Biochemist: What are we starting from, and how does it sit on the target?

Structural biologist: The target is a glycosyltransferase 2-like domain-containing protein from a Spirochaetota bacterium, and the binder is a helical minibinder of 93 residues. Every structure and effect here comes from prediction, with no binding measured.

Biochemist: The target sequence is: MKPHGDTTVTVEGIVVRSKPRYSSNPEGIKNNWEQILKGASGLDRWILWADTDESFALTPEALEKVESFAASLKEHRCIALIFTVSNPIMPFYISKIKAVIGIPFFSSESGEEIKDFITQISTKN

The starting binder is: HMSPAEKKLLKKFKKEGKKFNKKLFKEVMAIGNDPGLTNDEVERKVKKLVKTRLKEFRAFARRKGFLDKFYLPFKKMIERQFSNFLELILRER

A model of the two together, with the target as the first chain:
């Protein structure tokens, strides 16, 4: 049985970009997380870009899973978490996720602002 | 498969859909933040509001010449988003 939600993970340099399109249940979130970690496995340091679109929505249980995984990002050598803000509910999800991470965080509606942030964080020592 | 005219119309529809979503979110939050409502009242009011606003948006979309095939996926997306969000609201109250 396929996970609920359609997700693509790609890697460019140290950026692991996840594009969840229909994430809604904990199993889909777990599958997405496993793909993210697989993408990051060869990187000593990496940036997670959760590049959502307007269809992205989480059940309460899925949000709990996202919070749990986000809390572990630092232990997995992730140096920043970035969210695309793709619908008006996203800031609510983001406020919960931001509360549990111990790494730099950025969010924006603008792909250009996100790419600028990636450049900034990538060039810091 | 989609003509250039239909693609342009879809872009306009999506722009109106974003405005609709933002407005609906504000209205749902106003209900969810009302300390005078019980959880059952919040649930009932939000479900009714989402249904009513989607019905109005369909009528608006038809008046603007937007295709029904644009509306149907949009309706499902909004329903899923606000159903999930309502569960979060009720859990946090």
């Amino acid at each position: 049985m396929k996970p609920h939600g359609d997700t693509t993970v790609t890697v460019e340099g140290i950026v692991v970009r996840s594009k969840p399109r229909y994430s809604s249940n904990p199993e889909g979130i777990k599958n997405n997380w496993e793909q993210i970690l697989k993408g990051a496995s060869g990187l000593d340091r990496w940036i997670l870009w959760a590049d959502t679109d307007e269809s992205f929505a989480l059940t309460p249980e899925a949000l709990e899973k996202v919070e749990s995984f986000a809390a572990s990002l630092k232990e997995h050598r992730c140096i920043a978490l970035i969210f695309t803000v793709s619908n008006p509910i996203m800031p609510f999800y983001i406020s919960k996720i931001k509360a549990v991470i111990g790494i730099p965080f950025f969010s924006s509606e603008s792909g250009e602002e996100i790419k600028d942030f990636i450049t900034q964080i990538s060039t810091k020592n | 498969h989609m003509s250039p005219a239909e693609k342009k119309l879809l872009k306009k529809f999506k722009k109106e859909g974003k405005k609709f979503n933002k407005k609906l979110f504000k209205e749902v939050m106003a209900i969810g933040n009302d300390p005078g409502l019980t959880n059952d009242e919040v649930e009932r009011k939000v479900k009714k509001l989402v249904k009513t606003r989607l019905k109005e948006f369909r009528a608006f979309a038809r008046r603007k010449g937007f295709l029904d095939k644009f509306y149907l996926p949009f309706k499902k997306m909004i329903e899923r988003q606000f159903s999930n969000f309502l569960e979060l609201i009720l859990r946090e109250r």

Structural biologist: The binder mostly uses its third helix. Its Met77, Arg80, Gln81 and Asn84 follow the target loop from Glu54 to Thr59. Its Phe82, Phe85 and Leu88 cover a largely hydrophobic patch formed by target Pro60, Leu63, Ile89, Phe92 and Tyr93, while its Arg91 and Glu92 make salt bridges alongside. From the first helix, Asn21 and Phe25 rest against target Pro88.

Biochemist: What does p.Lys14Pro/p.Leu88Met do to the binder?

Structural biologist: Predicted binding is weaker. Lys14, in the first helix, only grazes target Glu54, and proline makes no lasting contact. Met88 meets the same target residues as leucine: Pro60, Leu63, Phe92 and Tyr93. Proline may disturb the helix, or flexible methionine may fit less snugly, but this mutant cannot separate the two. The starting design remains the current lead.

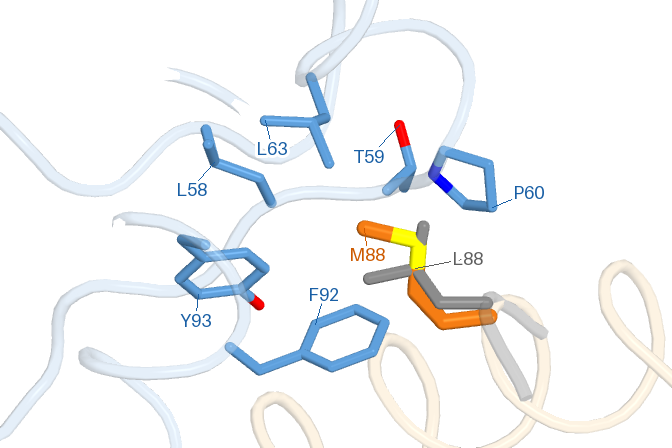
The p.Leu88Met edit beside target Pro60, Leu63, Phe92 and Tyr93, with the old side chain gray, the new one orange and target residues blue. Here and below, any dashes link polar atoms that lie close in one sampled model; a bond that most other predictions lack is treated as absent in the text.

Biochemist: What about p.Lys14Arg?

Structural biologist: Predicted binding is essentially unchanged. Arginine keeps the positive charge and, like lysine, only brushes target Glu54. The edit is not kept.

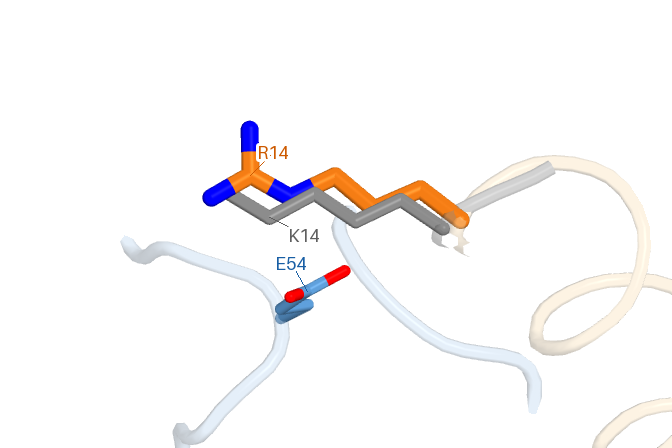
The p.Lys14Arg edit with target Glu54.

Biochemist: And p.Asn21Met/p.Leu88Met?

Structural biologist: The calculation disfavors that mutant. Met21 adds target Asn87 to the existing contact with target Pro88, and Met88 keeps leucine's partners. Binder Lys14 and Gln81 gain polar contacts, but binder Phe25 loses target Pro88 and binder Phe85 loses target Ile89. That lost aromatic packing may be the cost. Both weaker mutants share Met88, which makes it suspect without proving it responsible.

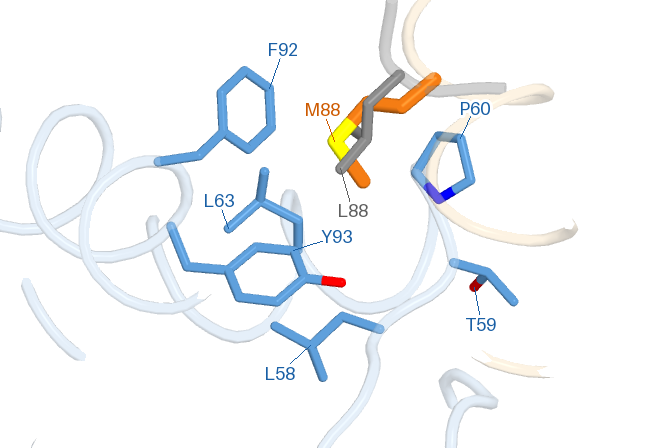
The p.Leu88Met edit among target Leu58, Pro60, Leu63, Phe92 and Tyr93.

Biochemist: How does p.Asn84Tyr fare, in the third helix?

Structural biologist: Predicted affinity rises. Asparagine touches target Leu58 and Thr59. Tyrosine keeps both, extends to Ala57 and Ser23, and hydrogen-bonds to that serine. The broad ring probably covers loop surface that the short amide leaves open. This mutant becomes the current lead.

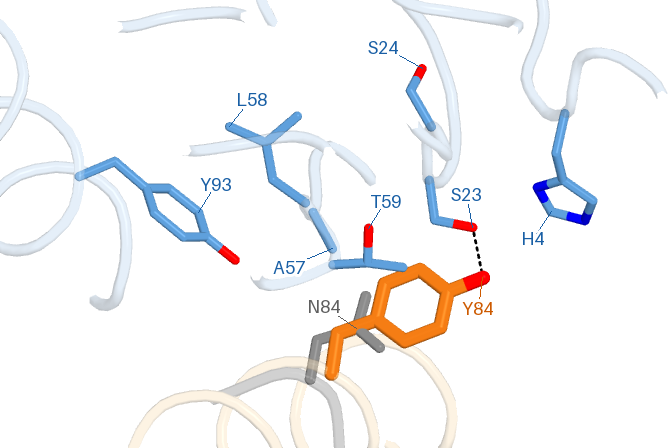
The p.Asn84Tyr edit with target Ser23, Ala57, Leu58 and Thr59.

Biochemist: One turn along, what happens with p.Glu87Asn?

Structural biologist: Predicted binding is reduced. Both side chains lie against target Pro60, and asparagine removes a negative charge close to target Glu61. Binder Arg80 also gains contact with target Tyr22, so the contacts don't explain the loss. Asparagine is a poorer helix former than glutamate, which might matter. Glu87 stays.

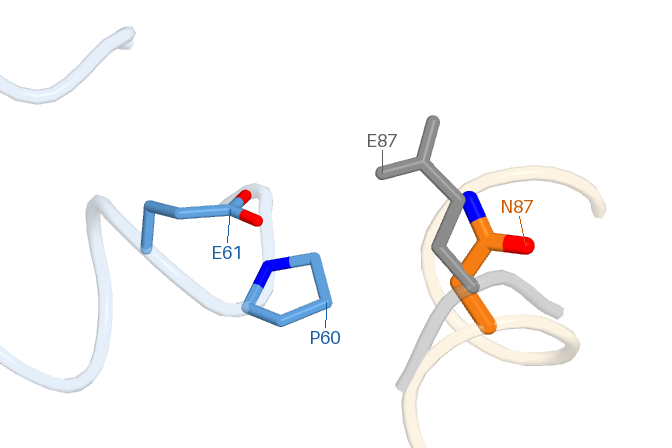
The p.Glu87Asn edit beside target Pro60 and Glu61.

Biochemist: What about p.Leu67Pro, in a binder loop?

Structural biologist: It makes no real difference to predicted binding. Neither residue has a lasting contact with the target, and loops often accommodate proline more easily than helices do. The current lead keeps leucine.

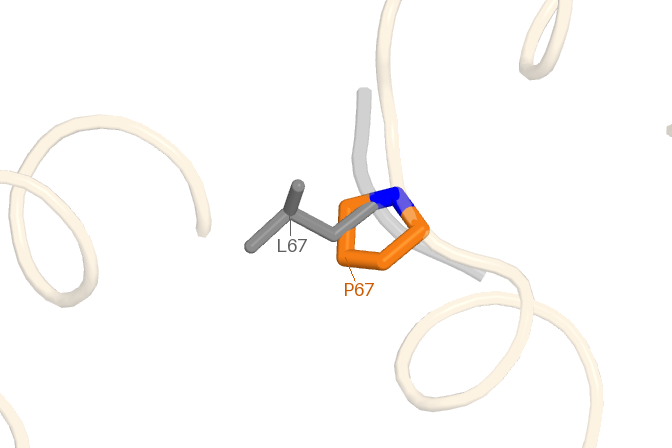
The p.Leu67Pro edit, with no target residue near enough to draw.

Biochemist: And p.Val46Ile, in the second helix?

Structural biologist: Predicted affinity stays about level. The edit adds one carbon to a branched hydrophobic side chain that stays clear of the target either way. It is not carried forward.

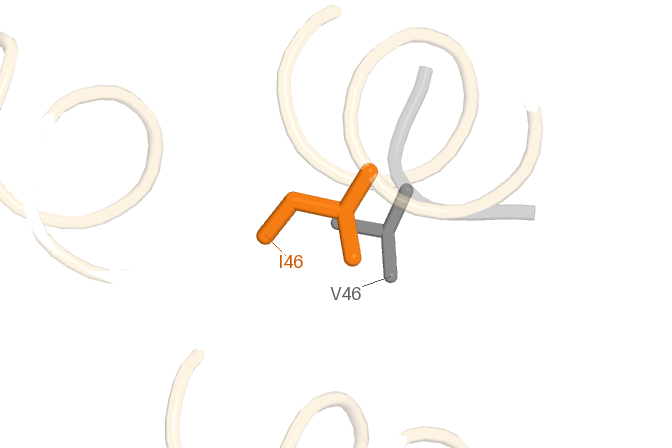
The p.Val46Ile edit, with no target residue within drawing range.

Biochemist: What does p.Leu88Lys do?

Structural biologist: Predicted binding is far weaker. Leucine sits among target Pro60, Leu63, Phe92 and Tyr93, whereas with lysine the complex cannot be placed reliably, so there are no new contacts to trust. The likely problem is burying a positive charge in a hydrophobic patch, with target Lys96 nearby. The edit is dropped.

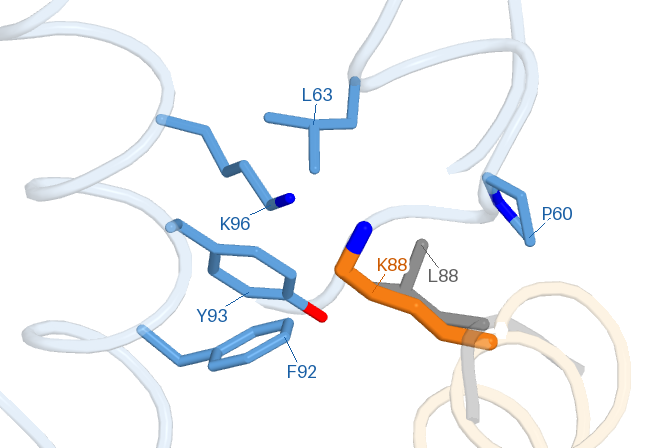
The p.Leu88Lys edit with target Pro60, Leu63, Phe92, Tyr93 and Lys96.

Biochemist: How about p.Phe82Tyr, also in the third helix?

Structural biologist: This one is favored by the calculation. Both rings lie against target Ile89, and the added hydroxyl shows no hydrogen bond to the target, so the contacts leave the gain unexplained. The mutant, carrying Tyr82 and Tyr84, is now the current lead.

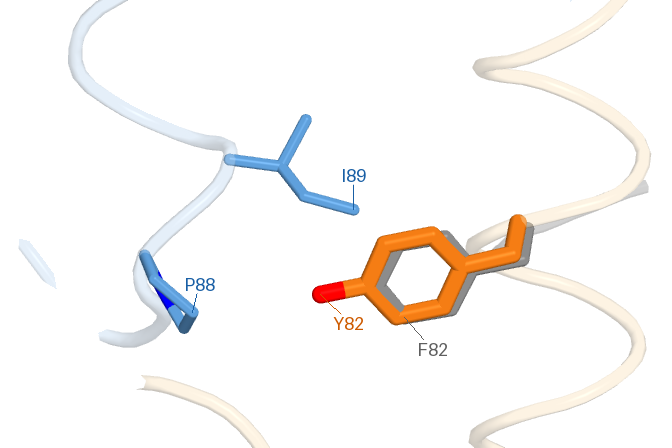
The p.Phe82Tyr edit beside target Pro88 and Ile89.

Biochemist: And p.Pro73Lys, earlier in that helix?

Structural biologist: Predicted binding hardly moves. Neither residue engages the target. Elsewhere, binder Lys14 and Lys18 form salt bridges with target Glu54 and Glu109, but such pairs may be worth little where water competes for the charges. Pro73 stays.

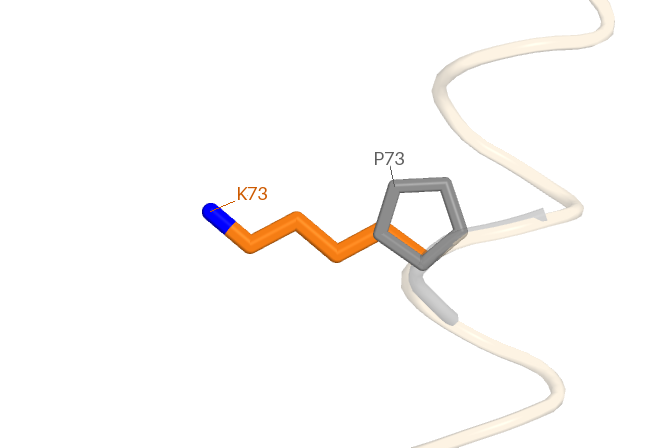
The p.Pro73Lys edit, with no target residue close enough to show.

Biochemist: What comes of p.Arg91Lys, near the end of the helix?

Structural biologist: The calculation has no clear preference. In the current lead, Arg91 only skims target Pro60, Glu61 and Glu64, while lysine makes a salt bridge with Glu64. Either positive side chain seems to suit this acidic edge, and arginine is retained.

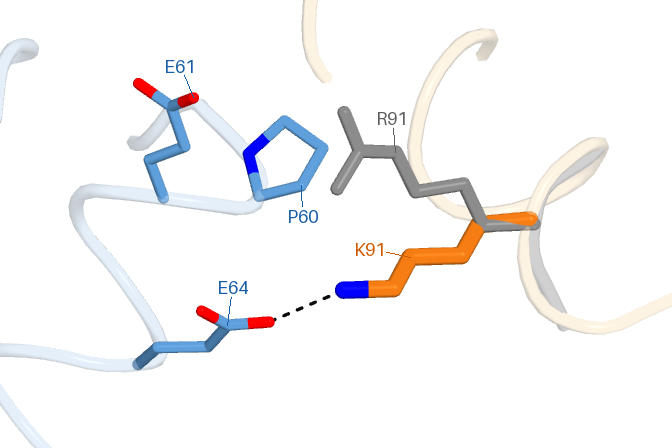
The p.Arg91Lys edit with target Pro60, Glu61 and Glu64.

Biochemist: What about p.Gln81Asn/p.Leu88His?

Structural biologist: Predicted binding is stronger. Asn81 keeps glutamine's hydrogen bond to the backbone of target Glu54 and adds contact with Ala57. His88 retains all of leucine's partners and adds a hydrogen bond to the backbone of target Leu58. Unlike lysine, histidine can readily be neutral, so it plausibly fills the patch while satisfying a polar group at its rim. Neither edit is seen alone, so the credit belongs to the pair, and both enter the current lead.

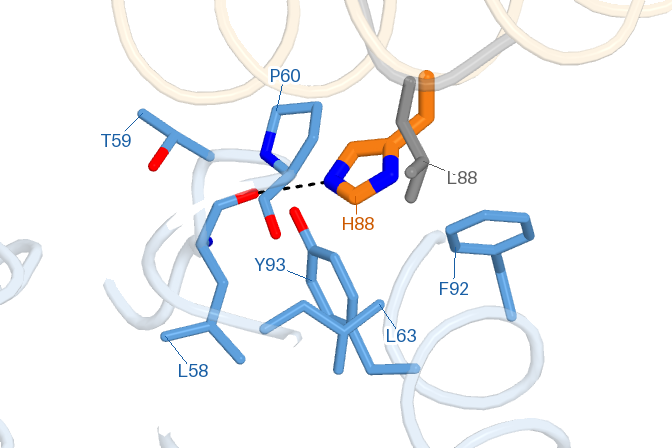
The p.Leu88His edit among target Leu58, Pro60, Leu63, Phe92 and Tyr93.

Biochemist: From there, what does p.Asn81Leu do?

Structural biologist: Predicted binding is about the same. Leucine gives up the hydrogen bond to the backbone of target Glu54, keeps Ala57 and adds Ser55. That bond appears dispensable, perhaps because packing makes up for it. Asn81 stays.

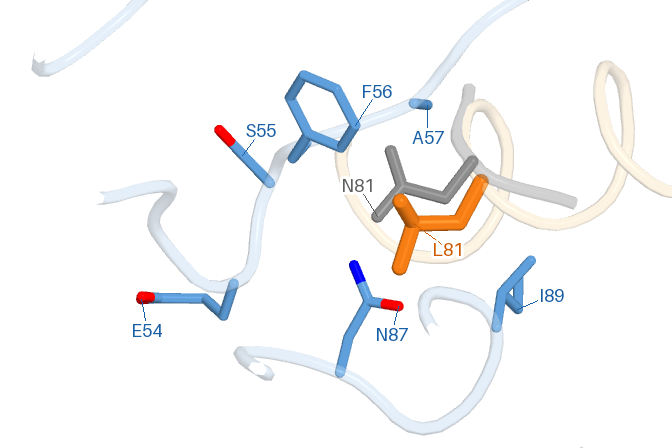
The p.Asn81Leu edit with target Glu54, Ser55 and Ala57.

Biochemist: And p.Tyr84Phe?

Structural biologist: There is little change in predicted affinity. In the current lead, Tyr84 touches target Ser23 but no longer hydrogen-bonds to it. Phenylalanine loses that touch and keeps Ala57, Leu58 and Thr59. This suggests that the ring, more than the hydroxyl, accounts for the advantage over asparagine. Tyrosine is retained.

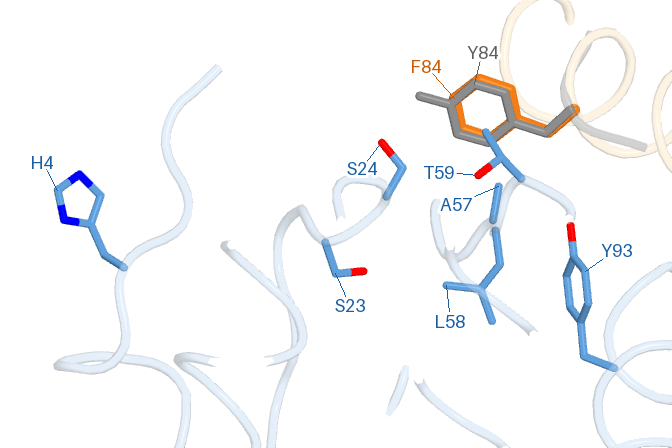
The p.Tyr84Phe edit with target Ser23, Ala57, Leu58 and Thr59.

Biochemist: How does p.His88Trp fare?

Structural biologist: Predicted affinity falls. Tryptophan keeps the hydrogen bond to the backbone of target Leu58 and the contacts with Pro60, Leu63 and Phe92. It gains Thr59 and Lys96 but loses Tyr93. The double ring may be too large to settle where histidine does, so His88 remains.

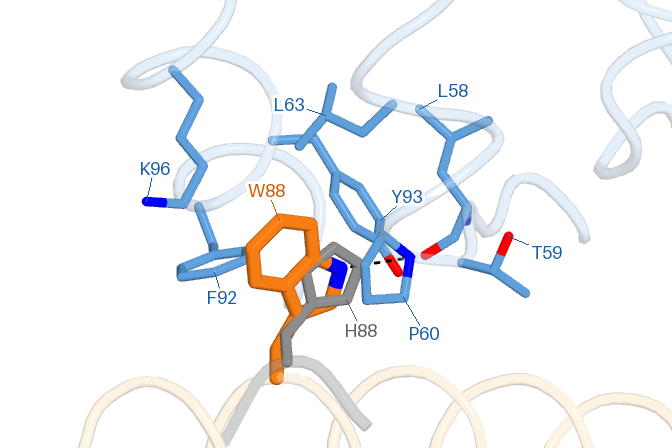
The p.His88Trp edit among target Leu58, Thr59, Pro60, Leu63, Phe92, Tyr93 and Lys96.

Biochemist: What happens with p.Arg80Asn, in the same helix?

Structural biologist: Predicted binding is effectively unchanged. Arginine hydrogen-bonds to target Ser23 and to the backbone of Ser55. The shorter asparagine only grazes target Ala57, and binder Asn81 loses its contact with that alanine. Arginine's bonds apparently contribute little, though the current lead keeps it.

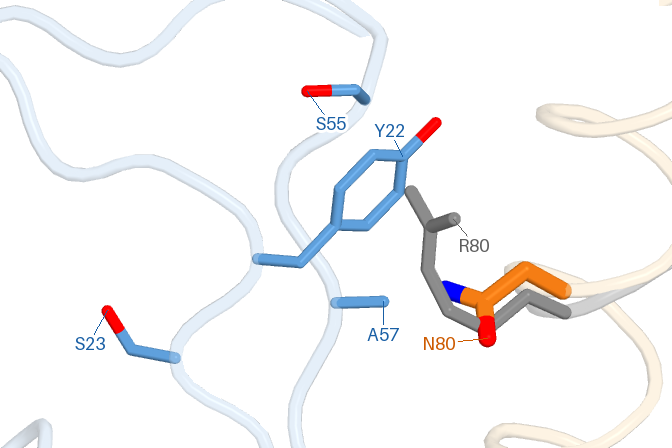
The p.Arg80Asn edit with target Ser23, Ser55 and Ala57.

Biochemist: And p.Asn81Tyr?

Structural biologist: The mutant is disfavored by the calculation. Tyrosine loses the bond to the backbone of target Glu54, keeps Ala57, reaches Ile89 and hydrogen-bonds to target Asn87. Binder Lys14 also pairs with target Glu54. Leucine loses the same backbone bond without penalty, so the ring's bulk is a likelier cause. The edit is not kept.

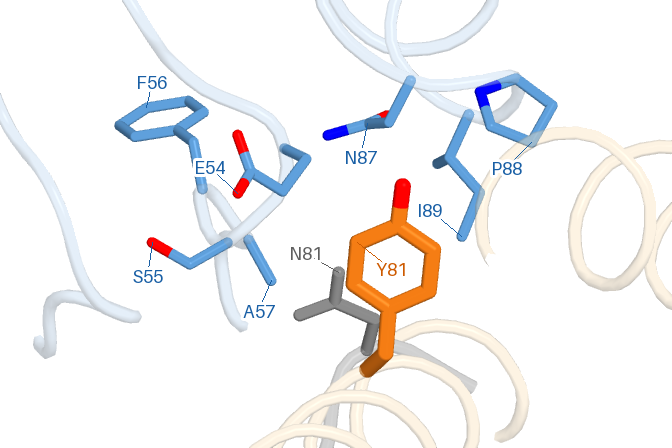
The p.Asn81Tyr edit with target Glu54, Ala57, Asn87 and Ile89.

Biochemist: What does p.Arg80Lys do?

Structural biologist: Predicted binding holds about steady. Lysine keeps the charge but loses arginine's hydrogen bonds to target Ser23 and Ser55, making only glancing contact with Ser24. Together with the asparagine result, this suggests a tolerant position. Arg80 stays.

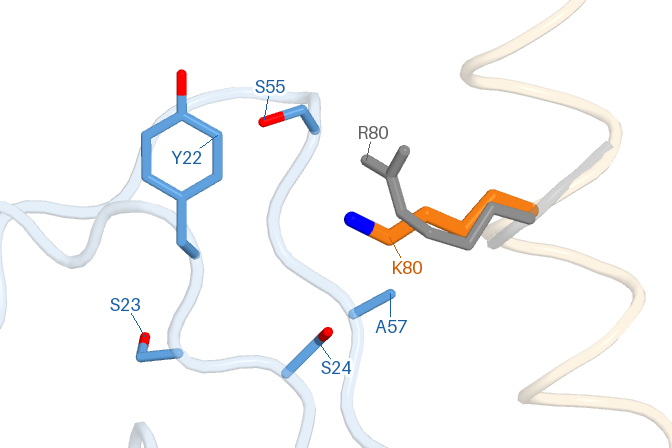
The p.Arg80Lys edit with target Ser23, Ser24 and Ser55.

Biochemist: Which design comes out best overall?

Structural biologist: It is the one carrying p.Gln81Asn/p.Phe82Tyr/p.Asn84Tyr/p.Leu88His, all in the third helix. Its predicted binding is far stronger than the starting design's, and its interface is modelled with confidence.

Its sequence is: HMSPAEKKLLKKFKKEGKKFNKKLFKEVMAIGNDPGLTNDEVERKVKKLVKTRLKEFRAFARRKGFLDKFYLPFKKMIERNYSYFLEHILRER

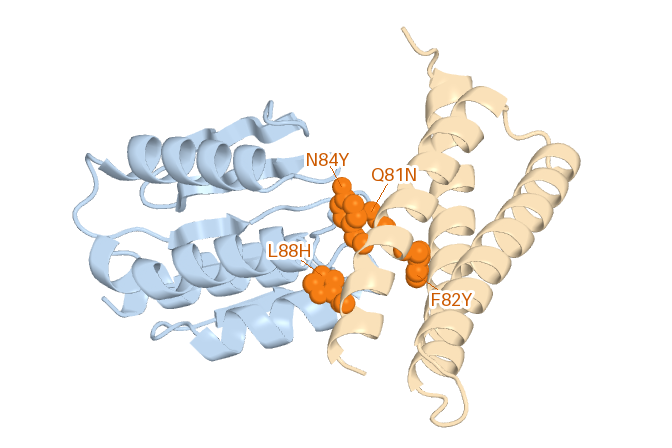
The whole final complex, with the target pale blue, the binder pale orange and the side chains that differ from the start as orange spheres.

Biochemist: So what does this target want from a binder?

Structural biologist: The predictions favor a helix that covers the target's hydrophobic patch and the neighboring loop. Binder position 88 appears the most sensitive. It suits a medium-sized, uncharged side chain against target Pro60, Leu63, Phe92 and Tyr93, and histidine, favored together with Asn81, also reaches the Leu58 backbone. Binder position 84 wants an aromatic ring over target Ala57 to Thr59, either tyrosine or phenylalanine. At binder position 82, tyrosine is preferred to phenylalanine against target Ile89, and at 81, asparagine and leucine serve about equally.

Binder Phe25, Met77, Phe85 and Glu92 keep contacts from start to finish, though no mutant tests them. Binder positions 80 and 91 accept the replacements tried, and additional salt bridges at the periphery bring no clear predicted gain.

The calculation argues against lysine at binder position 88 above all, and also against tryptophan there, tyrosine at 81 and asparagine at 87. Met88 and its companion edits, Pro14 and Met21, are disfavored only as pairs. Overall, the predictions favor side chains sized to their place on the target over those that simply reach more of it.